# Nanobody replacements against a DUF1844 domain protein

The target is a DUF1844 domain-containing protein from a Planctomycetaceae bacterium, and the sequence used may be just one domain of it.

Target sequence: MTDETQPTSSEGADEAEARRRDLENLPPPRFETLIQILSTQAVVALGMVPGPNGEVTREMPLARHFIDLLAILEEKTKGNRTPEENRNIDTALHELRIAFTHTSNQLKK

Starting nanobody (VHH): QVQLVETGGGLVQPGGSLRLSCTASGFISSFSIMTWYRQAPGKQRELVAVIFGDGNKTNYTDSVRGRFTISRDNTKNMVYLQMNSLKPEDTAVYYCNVLGSKSWGQGTQVTVSS

In silico complex, binder last:
Amino acid sequence: MTDETQPTSSEGADEAEARRRDLENLPPPRFETLIQILSTQAVVALGMVPGPNGEVTREMPLARHFIDLLAILEEKTKGNRTPEENRNIDTALHELRIAFTHTSNQLKK
Amino acid sequence: QVQLVETGGGLVQPGGSLRLSCTASGFISSFSIMTWYRQAPGKQRELVAVIFGDGNKTNYTDSVRGRFTISRDNTKNMVYLQMNSLKPEDTAVYYCNVLGSKSWGQGTQVTVSS
């Protein structure tokens, strides 16, 4: 007879465990991580993927806000980036601007 | 530039499964928003699934949610679409692309025959 019983599931316990795993798996503090944070928030605000609460919402002014913040980061760091960092921030801005325009055009339908 | 090639389509009975693959000729950034689209005869191309980042941010059109799974393998520069519980209305040419790109591959035909 085992000492272990089948655990009783709980929504609160599941959420707390998921949060703890997130904190244990933080990405390294690199320039790429700054890009990732701003890009992810823009992609979520565009309604492309679910946000942290698991829901999909579209908030176009918020998406523009994060894209503009990323553009400020690009401008303020010019001349102080590795070639890889240049590629990453240029790609992120390019992709987000295209995604913003694409989404805006779909809303006009 | 980056070329994307879709494979894995075919003829399948309703309820069956297929796994589509998208192979890129060059590097695809984790900051790219990768997509699967489909186009049925006489219809407009429609978004099916989206994946962003390292693979944990995904979304689906309602008609495939729970049946299709998009994934990516960053080490192999590939994107996948696992399609389960296929229905005749899933019959289409499937395309993978970067969101907003106007450059499309040949696609891969999926036919679900009743």

Both chains are numbered sequentially, with no antibody numbering scheme. The target's site comprises a helical stretch from Glu32 to Val43, another from Asn88 to His102, and a loop that includes Met48, Val49 and Pro50.

The structures are computed, and every verdict on binding is a prediction drawn from them, not a measurement. Replacements are always in the binder. Each mutant is built from and compared with the incumbent, the best design so far.

## Val50Trp, Lys57Tyr, Asn59Tyr and Gly100Leu

Predicted binding is sharply reduced, and the mutant has no reliable pose. In the starting binder, Val50, Lys57 and Asn59 of CDR2 face the target's loop, with Asn59 hydrogen bonding to the backbone of Met48. Three aromatic rings may crowd that loop, although the added bulk at CDR3 position 100 could also contribute.

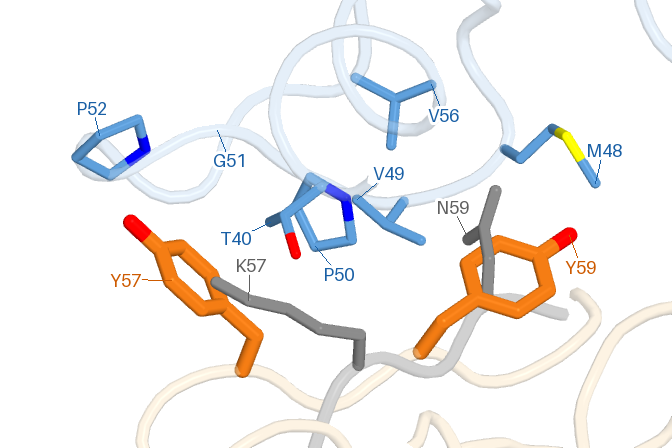
Asn59Tyr and Lys57Tyr near target Met48, Val49 and Pro50, with old side chains gray, new ones orange and target residues blue. Throughout, dashed lines are the polar contacts of just the one model drawn; the text follows the consensus of the predictions, so the two can differ.

## Ile33Leu, Phe52Leu, Thr58Ile and Leu99Phe

The modelled interaction gets weaker. Leu33 adds contact with target Met48, Phe99 keeps leucine's partners, and binder Ser32 gains a hydrogen bond to target Glu95. However, Leu52 no longer reaches target Ser39, and Asn59 loses its backbone hydrogen bond. Those losses may outweigh the gains.

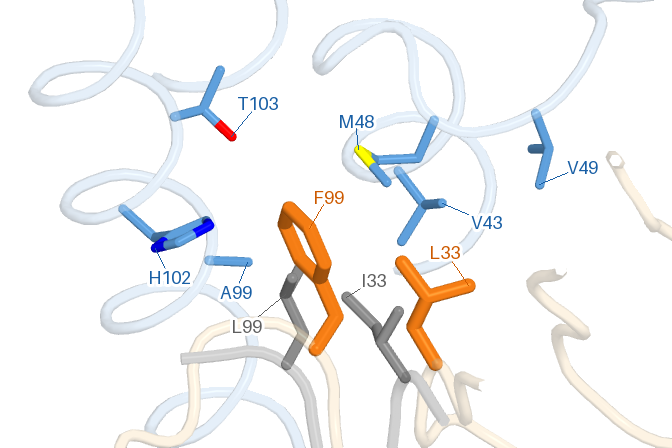
Leu99Phe and Ile33Leu beside target Val43, Met48, Ala99 and His102.

## Asn59Gln and Leu99Asn

This mutant is predicted to bind worse, in a different pose. Gln59 hydrogen bonds to the backbone of target Pro52 instead of Met48. Asn99 bonds to target Thr40, abandoning leucine's packing against Met48, Ala99 and His102. The new polar contacts seem a poor exchange for that largely hydrophobic fit.

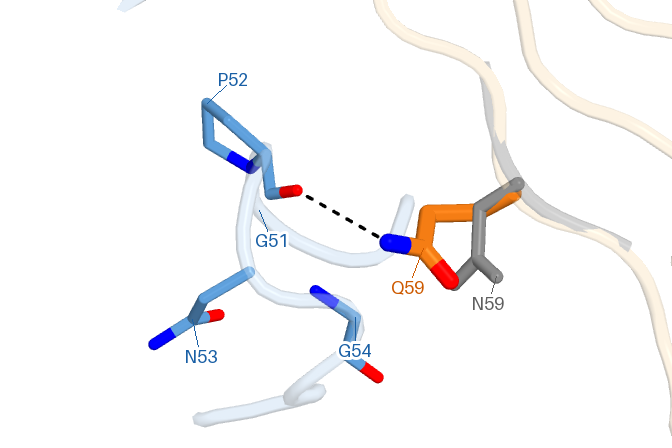
Asn59Gln near target Pro52 and Gly54, with the old binder laid onto the new pose.

## Ser29Gly, Lys57Arg, Asn59Ser and Gly100Asn

The modelled interface deteriorates severely, leaving no dependable pose. Binder Ser29 and Gly100 only graze the target, whereas Lys57 rests on its Val49. Serine at 59 may be too short to reach the target's Met48 backbone, but the four effects cannot be separated.

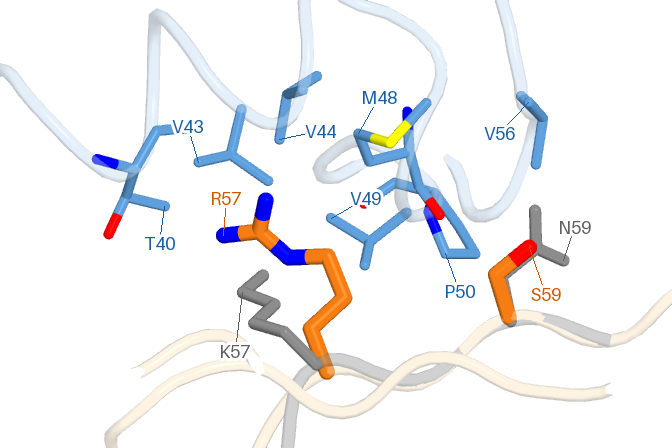
Asn59Ser and Lys57Arg near target Met48 and Val49, overlaid on the incumbent's pose.

## Ser32Leu and Ile33Phe

Predicted binding falls steeply, and the model cannot place the binder with confidence. In the incumbent's CDR1, Ser32 lies near target Thr91 and Glu95, and Ile33 contacts target Val43. Both replacements add bulk, perhaps too much, and leucine offers the nearby carboxylate no polar partner.

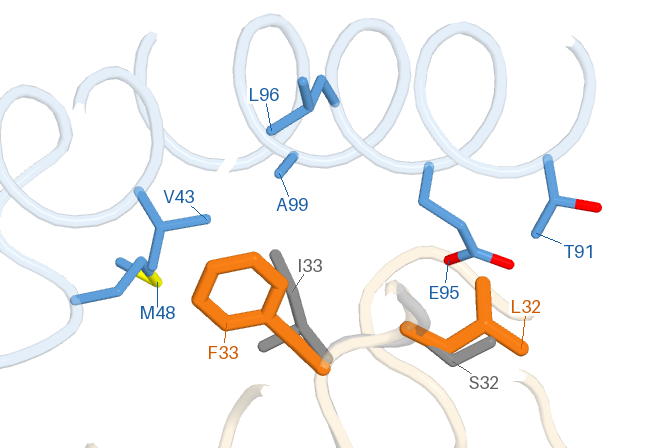
Ile33Phe and Ser32Leu near target Val43, Thr91 and Glu95, overlaid on the incumbent's pose.

## Ser32Leu, Ile33Leu, Phe52Pro and Thr58Ser

The modelled interaction becomes much weaker, with no trustworthy pose. Binder Phe52 normally covers target Ser39, Thr40 and Val43. Proline removes that broad surface and restricts the backbone, making it a plausible culprit, though Ser32Leu is also present again.

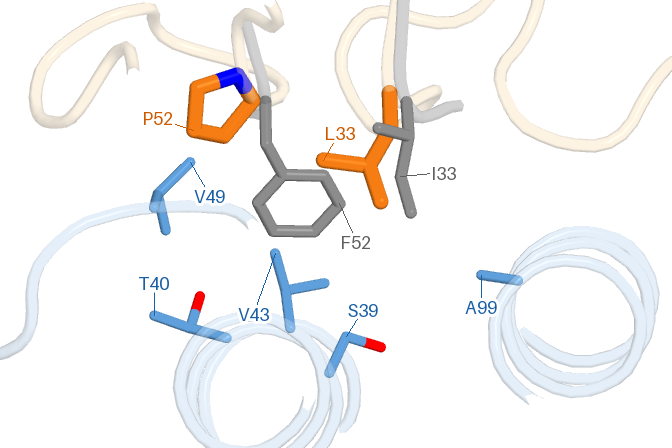
Phe52Pro and Ile33Leu near target Ser39, Thr40 and Val43, overlaid on the incumbent's pose.

## Phe31Leu, Asn59Leu, Val98Ile and Leu99Phe

This combination is predicted to bind far worse and finds no convincing pose. Binder Phe31 bridges the target's helices, touching Glu32, Ile35 and Gln36 on one and Asn88 and Ala92 on the other. Leucine probably fills that space less well, and at 59 its side chain cannot hydrogen bond.

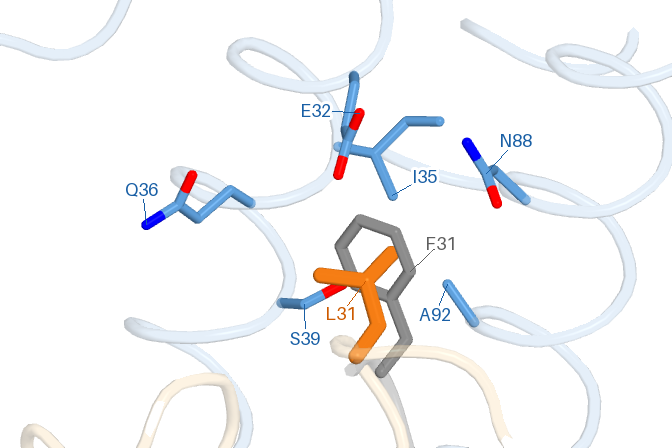
Phe31Leu near target Ile35, Gln36, Asn88 and Ala92, overlaid on the incumbent's pose.

## Phe31Tyr and Lys57Leu

Predicted binding is improved. Tyr31 keeps the ring between the helices and adds a hydrogen bond to the backbone of target Glu32. Leu57 contacts target Val49 as lysine did, but puts an uncharged, hydrophobic side chain against that nonpolar residue. Binder Ser32 also gains a hydrogen bond to target Glu95. Either replacement could be responsible, and both pass into the new incumbent.

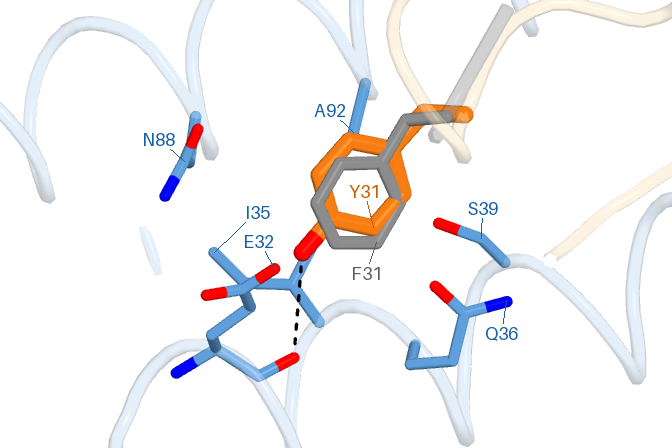
Phe31Tyr among target Glu32, Ile35, Gln36, Asn88 and Ala92.

## Ser30Phe, Tyr31Leu, Ser32Thr and Asn59Gln

The modelled interface deteriorates markedly. Phe30 gains packing against target Gln36, but Leu31 loses both Gln36 and Glu32. Thr32 touches target Glu95 without bonding to it, and Gln59 trades the target's Met48 backbone for contact with Pro50. Losing three hydrogen bonds along with the ring at 31 likely explains the decline.

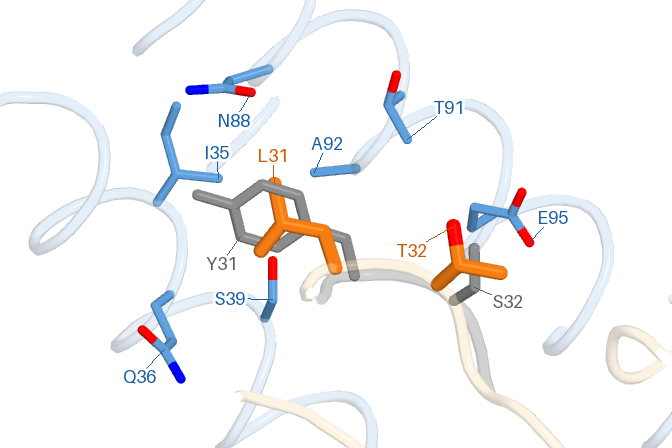
Tyr31Leu and Ser32Thr near target Ile35, Asn88, Ala92 and Glu95.

## Tyr31Val, Ser32Lys, Leu99Tyr and Gly100Arg

Predicted binding is greatly reduced, and the pose shifts. Val31 gives up the contacts spanning the helices and merely brushes target Glu95. Tyr99 retains only target Met48. Neither Lys32 nor Arg100 makes a lasting contact, so nearby Glu95 apparently does not guarantee a partner for positive charge.

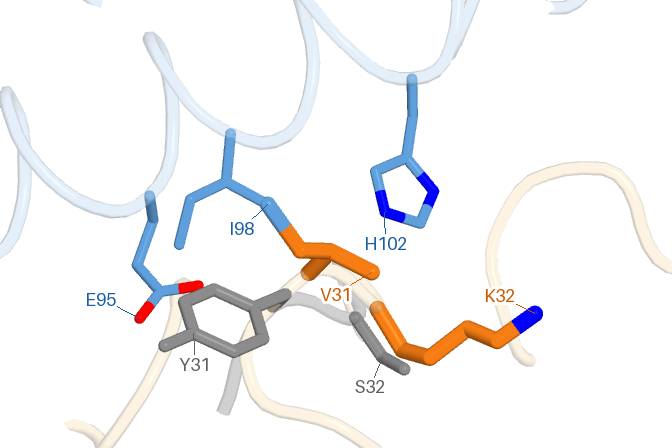
Tyr31Val and Ser32Lys with target Glu95, Ile98 and His102, the old binder laid onto the new pose.

## Tyr31Leu, Ser32Arg, Ile33Leu and Leu99Phe

The mutant is predicted to bind worse. Arg32 forms a salt bridge with target Glu95, Leu33 adds target Met48, and Phe99 preserves the existing contacts. Leu31, however, loses target Ala92 and the hydrogen bond to Glu32. The salt bridge may be too little to compensate for the missing ring.

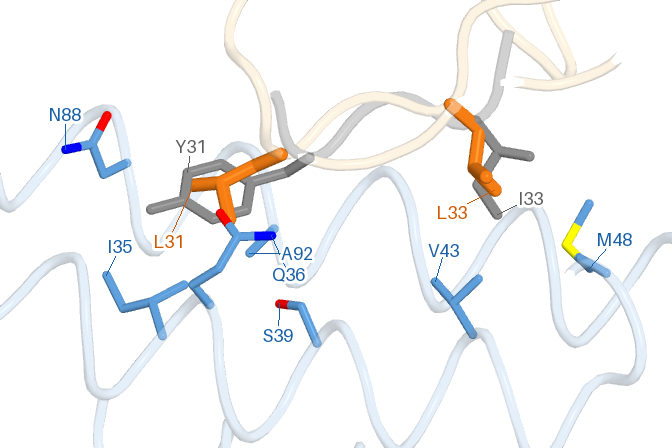
Tyr31Leu and Ile33Leu near target Ile35, Gln36, Val43 and Met48.

## Ser29Asn and Ile33Met

The modelled interaction gets far weaker. Yet Asn29 gains a hydrogen bond to target Asn88, Met33 reaches target Met48 as well as Val43, and binder Phe27 meets target Thr91. The contacts do not explain this result.

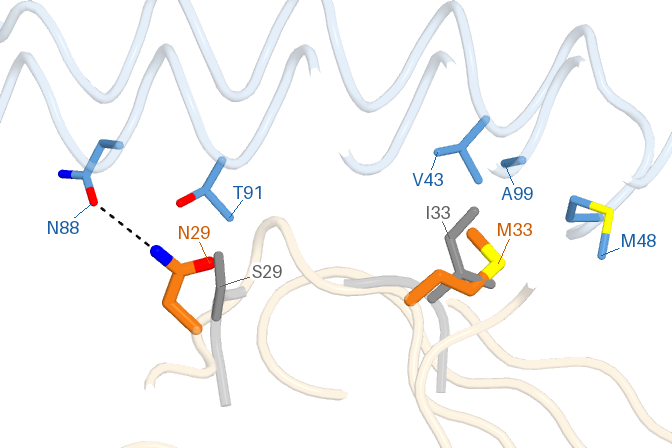
Ile33Met and Ser29Asn beside target Val43, Met48, Asn88 and Thr91.

## Tyr31Lys and Phe52Leu

Predicted binding drops heavily, with no reliable pose. The binder gives up two aromatic rings that lie against the target's helices. Lysine would bring charge close to target Ile35 and Ala92, while leucine offers less surface around Ser39 and Val43.

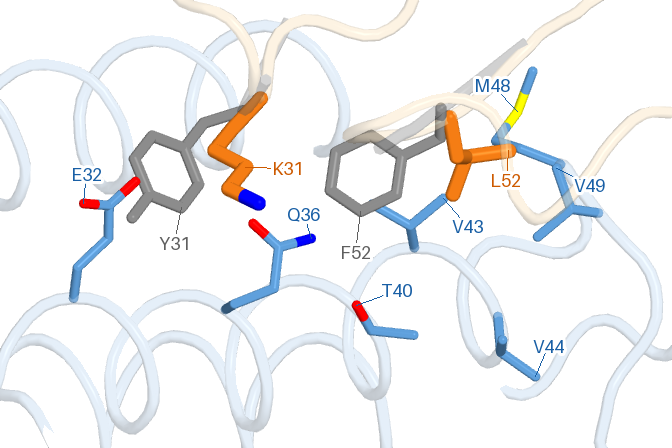
Tyr31Lys and Phe52Leu near target Glu32, Gln36, Thr40 and Val43, overlaid on the incumbent's pose.

## Ser30His, Ile33Trp, Val50Asp and Val98His

The modelled interface deteriorates badly, and the binder's placement is uncertain. The incumbent's Ile33 and Val50 contact target Val43 and Met48, respectively. Tryptophan may be too large for this hydrophobic patch and aspartate costly to bury there. The histidines replace residues with only marginal contact.

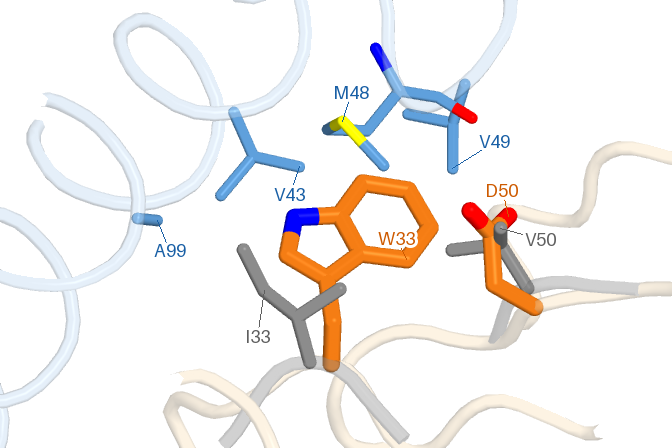
Ile33Trp and Val50Asp near target Val43 and Met48, overlaid on the incumbent's pose.

## Tyr31Lys, Gly53Ile, Leu57Gly and Gly100Tyr

This mutant is predicted to bind much worse, and no credible pose emerges. Besides losing the ring at 31, it removes the side chain resting on target Val49. Large residues also replace glycines near target Gln36 and Ile98, where room may be limited.

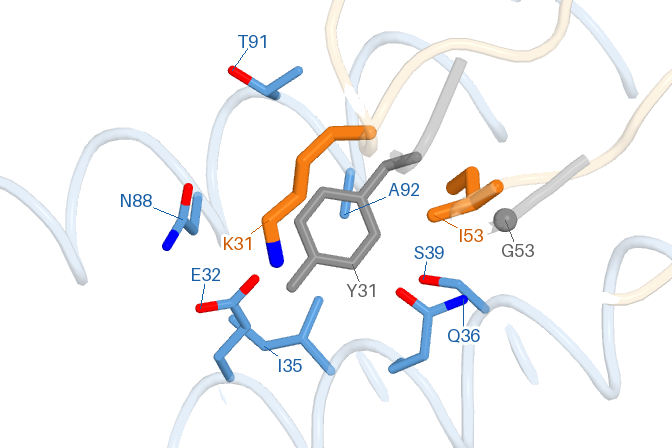
Tyr31Lys and Gly53Ile near target Glu32, Ile35 and Gln36, overlaid on the incumbent's pose.

## Phe52Asn, Gly53Tyr, Asn59Arg and Leu99Asn

The modelled interaction weakens drastically, without a dependable pose. Asparagines replace the hydrophobic side chains covering target Val43 and Ala99. Arginine is probably too long to reproduce Asn59's bond to the target loop, so several contacts may fail together.

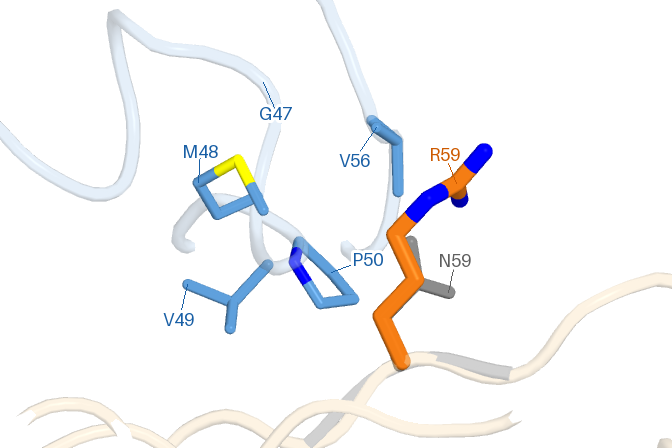
Asn59Arg near target Met48, Val49 and Pro50, overlaid on the incumbent's pose.

## Ser30Ile and Thr58Pro

Predicted binding is strongly reduced, and the pose is unresolved. Both original residues only skim the target, so lost contacts explain little. Proline might distort the binder's backbone between Leu57 and Asn59, which both engage the target's loop.

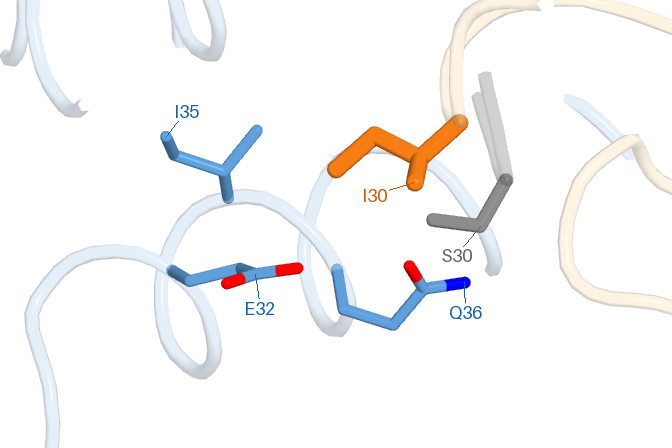
Ser30Ile near target Glu32, Ile35 and Gln36, overlaid on the incumbent's pose.

## Tyr31Phe, Phe52Tyr, Asn56Asp and Gly100Ala

The modelled interface improves. Phe31 still spans the helices, so the tyrosine's hydrogen bond appears dispensable here. Tyr52 keeps contact with target Val43 and hydrogen bonds to Ser39, though it no longer packs against Thr40. Ala100 adds a methyl group against target Glu95 and Ile98, while position 56 still makes no steady contact.

Binder Ile33 moves its packing from target Val43 to Met48, and its backbone takes over from Ser32 in bonding to target Glu95. Tyr52 and Ala100 are plausible contributors, but neither is tested alone. All four replacements are kept.

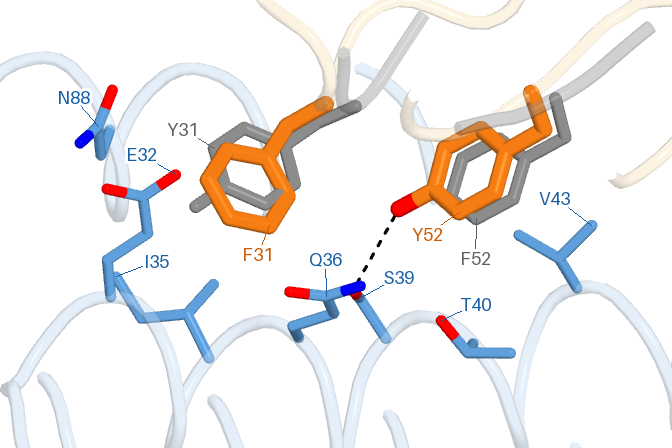
Tyr31Phe and Phe52Tyr beside target Ile35, Gln36, Ser39 and Val43.

## The resulting design and what the target favors

This last mutant is the best overall, with a confidently modelled interface and far better predicted binding than the start. Its net replacements are Phe52Tyr, Asn56Asp, Lys57Leu and Gly100Ala.

Final nanobody: QVQLVETGGGLVQPGGSLRLSCTASGFISSFSIMTWYRQAPGKQRELVAVIYGDGDLTNYTDSVRGRFTISRDNTKNMVYLQMNSLKPEDTAVYYCNVLASKSWGQGTQVTVSS

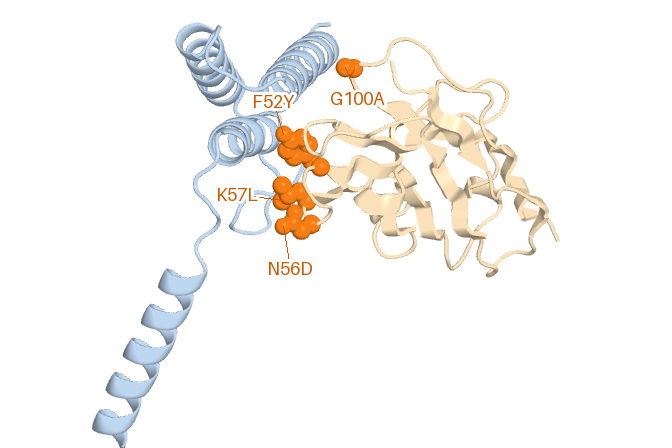
The final complex, with the target pale blue, the binder pale orange and side chains that differ from the start as orange spheres.

Because every mutant combines replacements, preferences at single positions are inferences. Against the target's helices, the predictions favor two aromatic rings: phenylalanine or tyrosine at binder position 31, bridging Ile35 and Ala92, and another at 52 over Val43, where tyrosine can also bond to Ser39.

Along the target's loop, they favor binder Leu57 against Val49 and Asn59 bonded to the Met48 backbone. Binder Ile33 and Leu99 provide medium-sized hydrophobic side chains around target Met48, with Leu99 also reaching Ala99. Position 100 seems to suit a small residue, with alanine fitting against target Glu95 and Ile98.

The predictions argue against removing either ring, replacing Asn59, introducing proline into CDR2, enlarging position 32, going beyond alanine at 100, or putting charge or large rings against the target's Val43 and Met48 patch. Extra contacts alone are an unreliable guide, and the favored designs preserve this arrangement while making modest changes within it.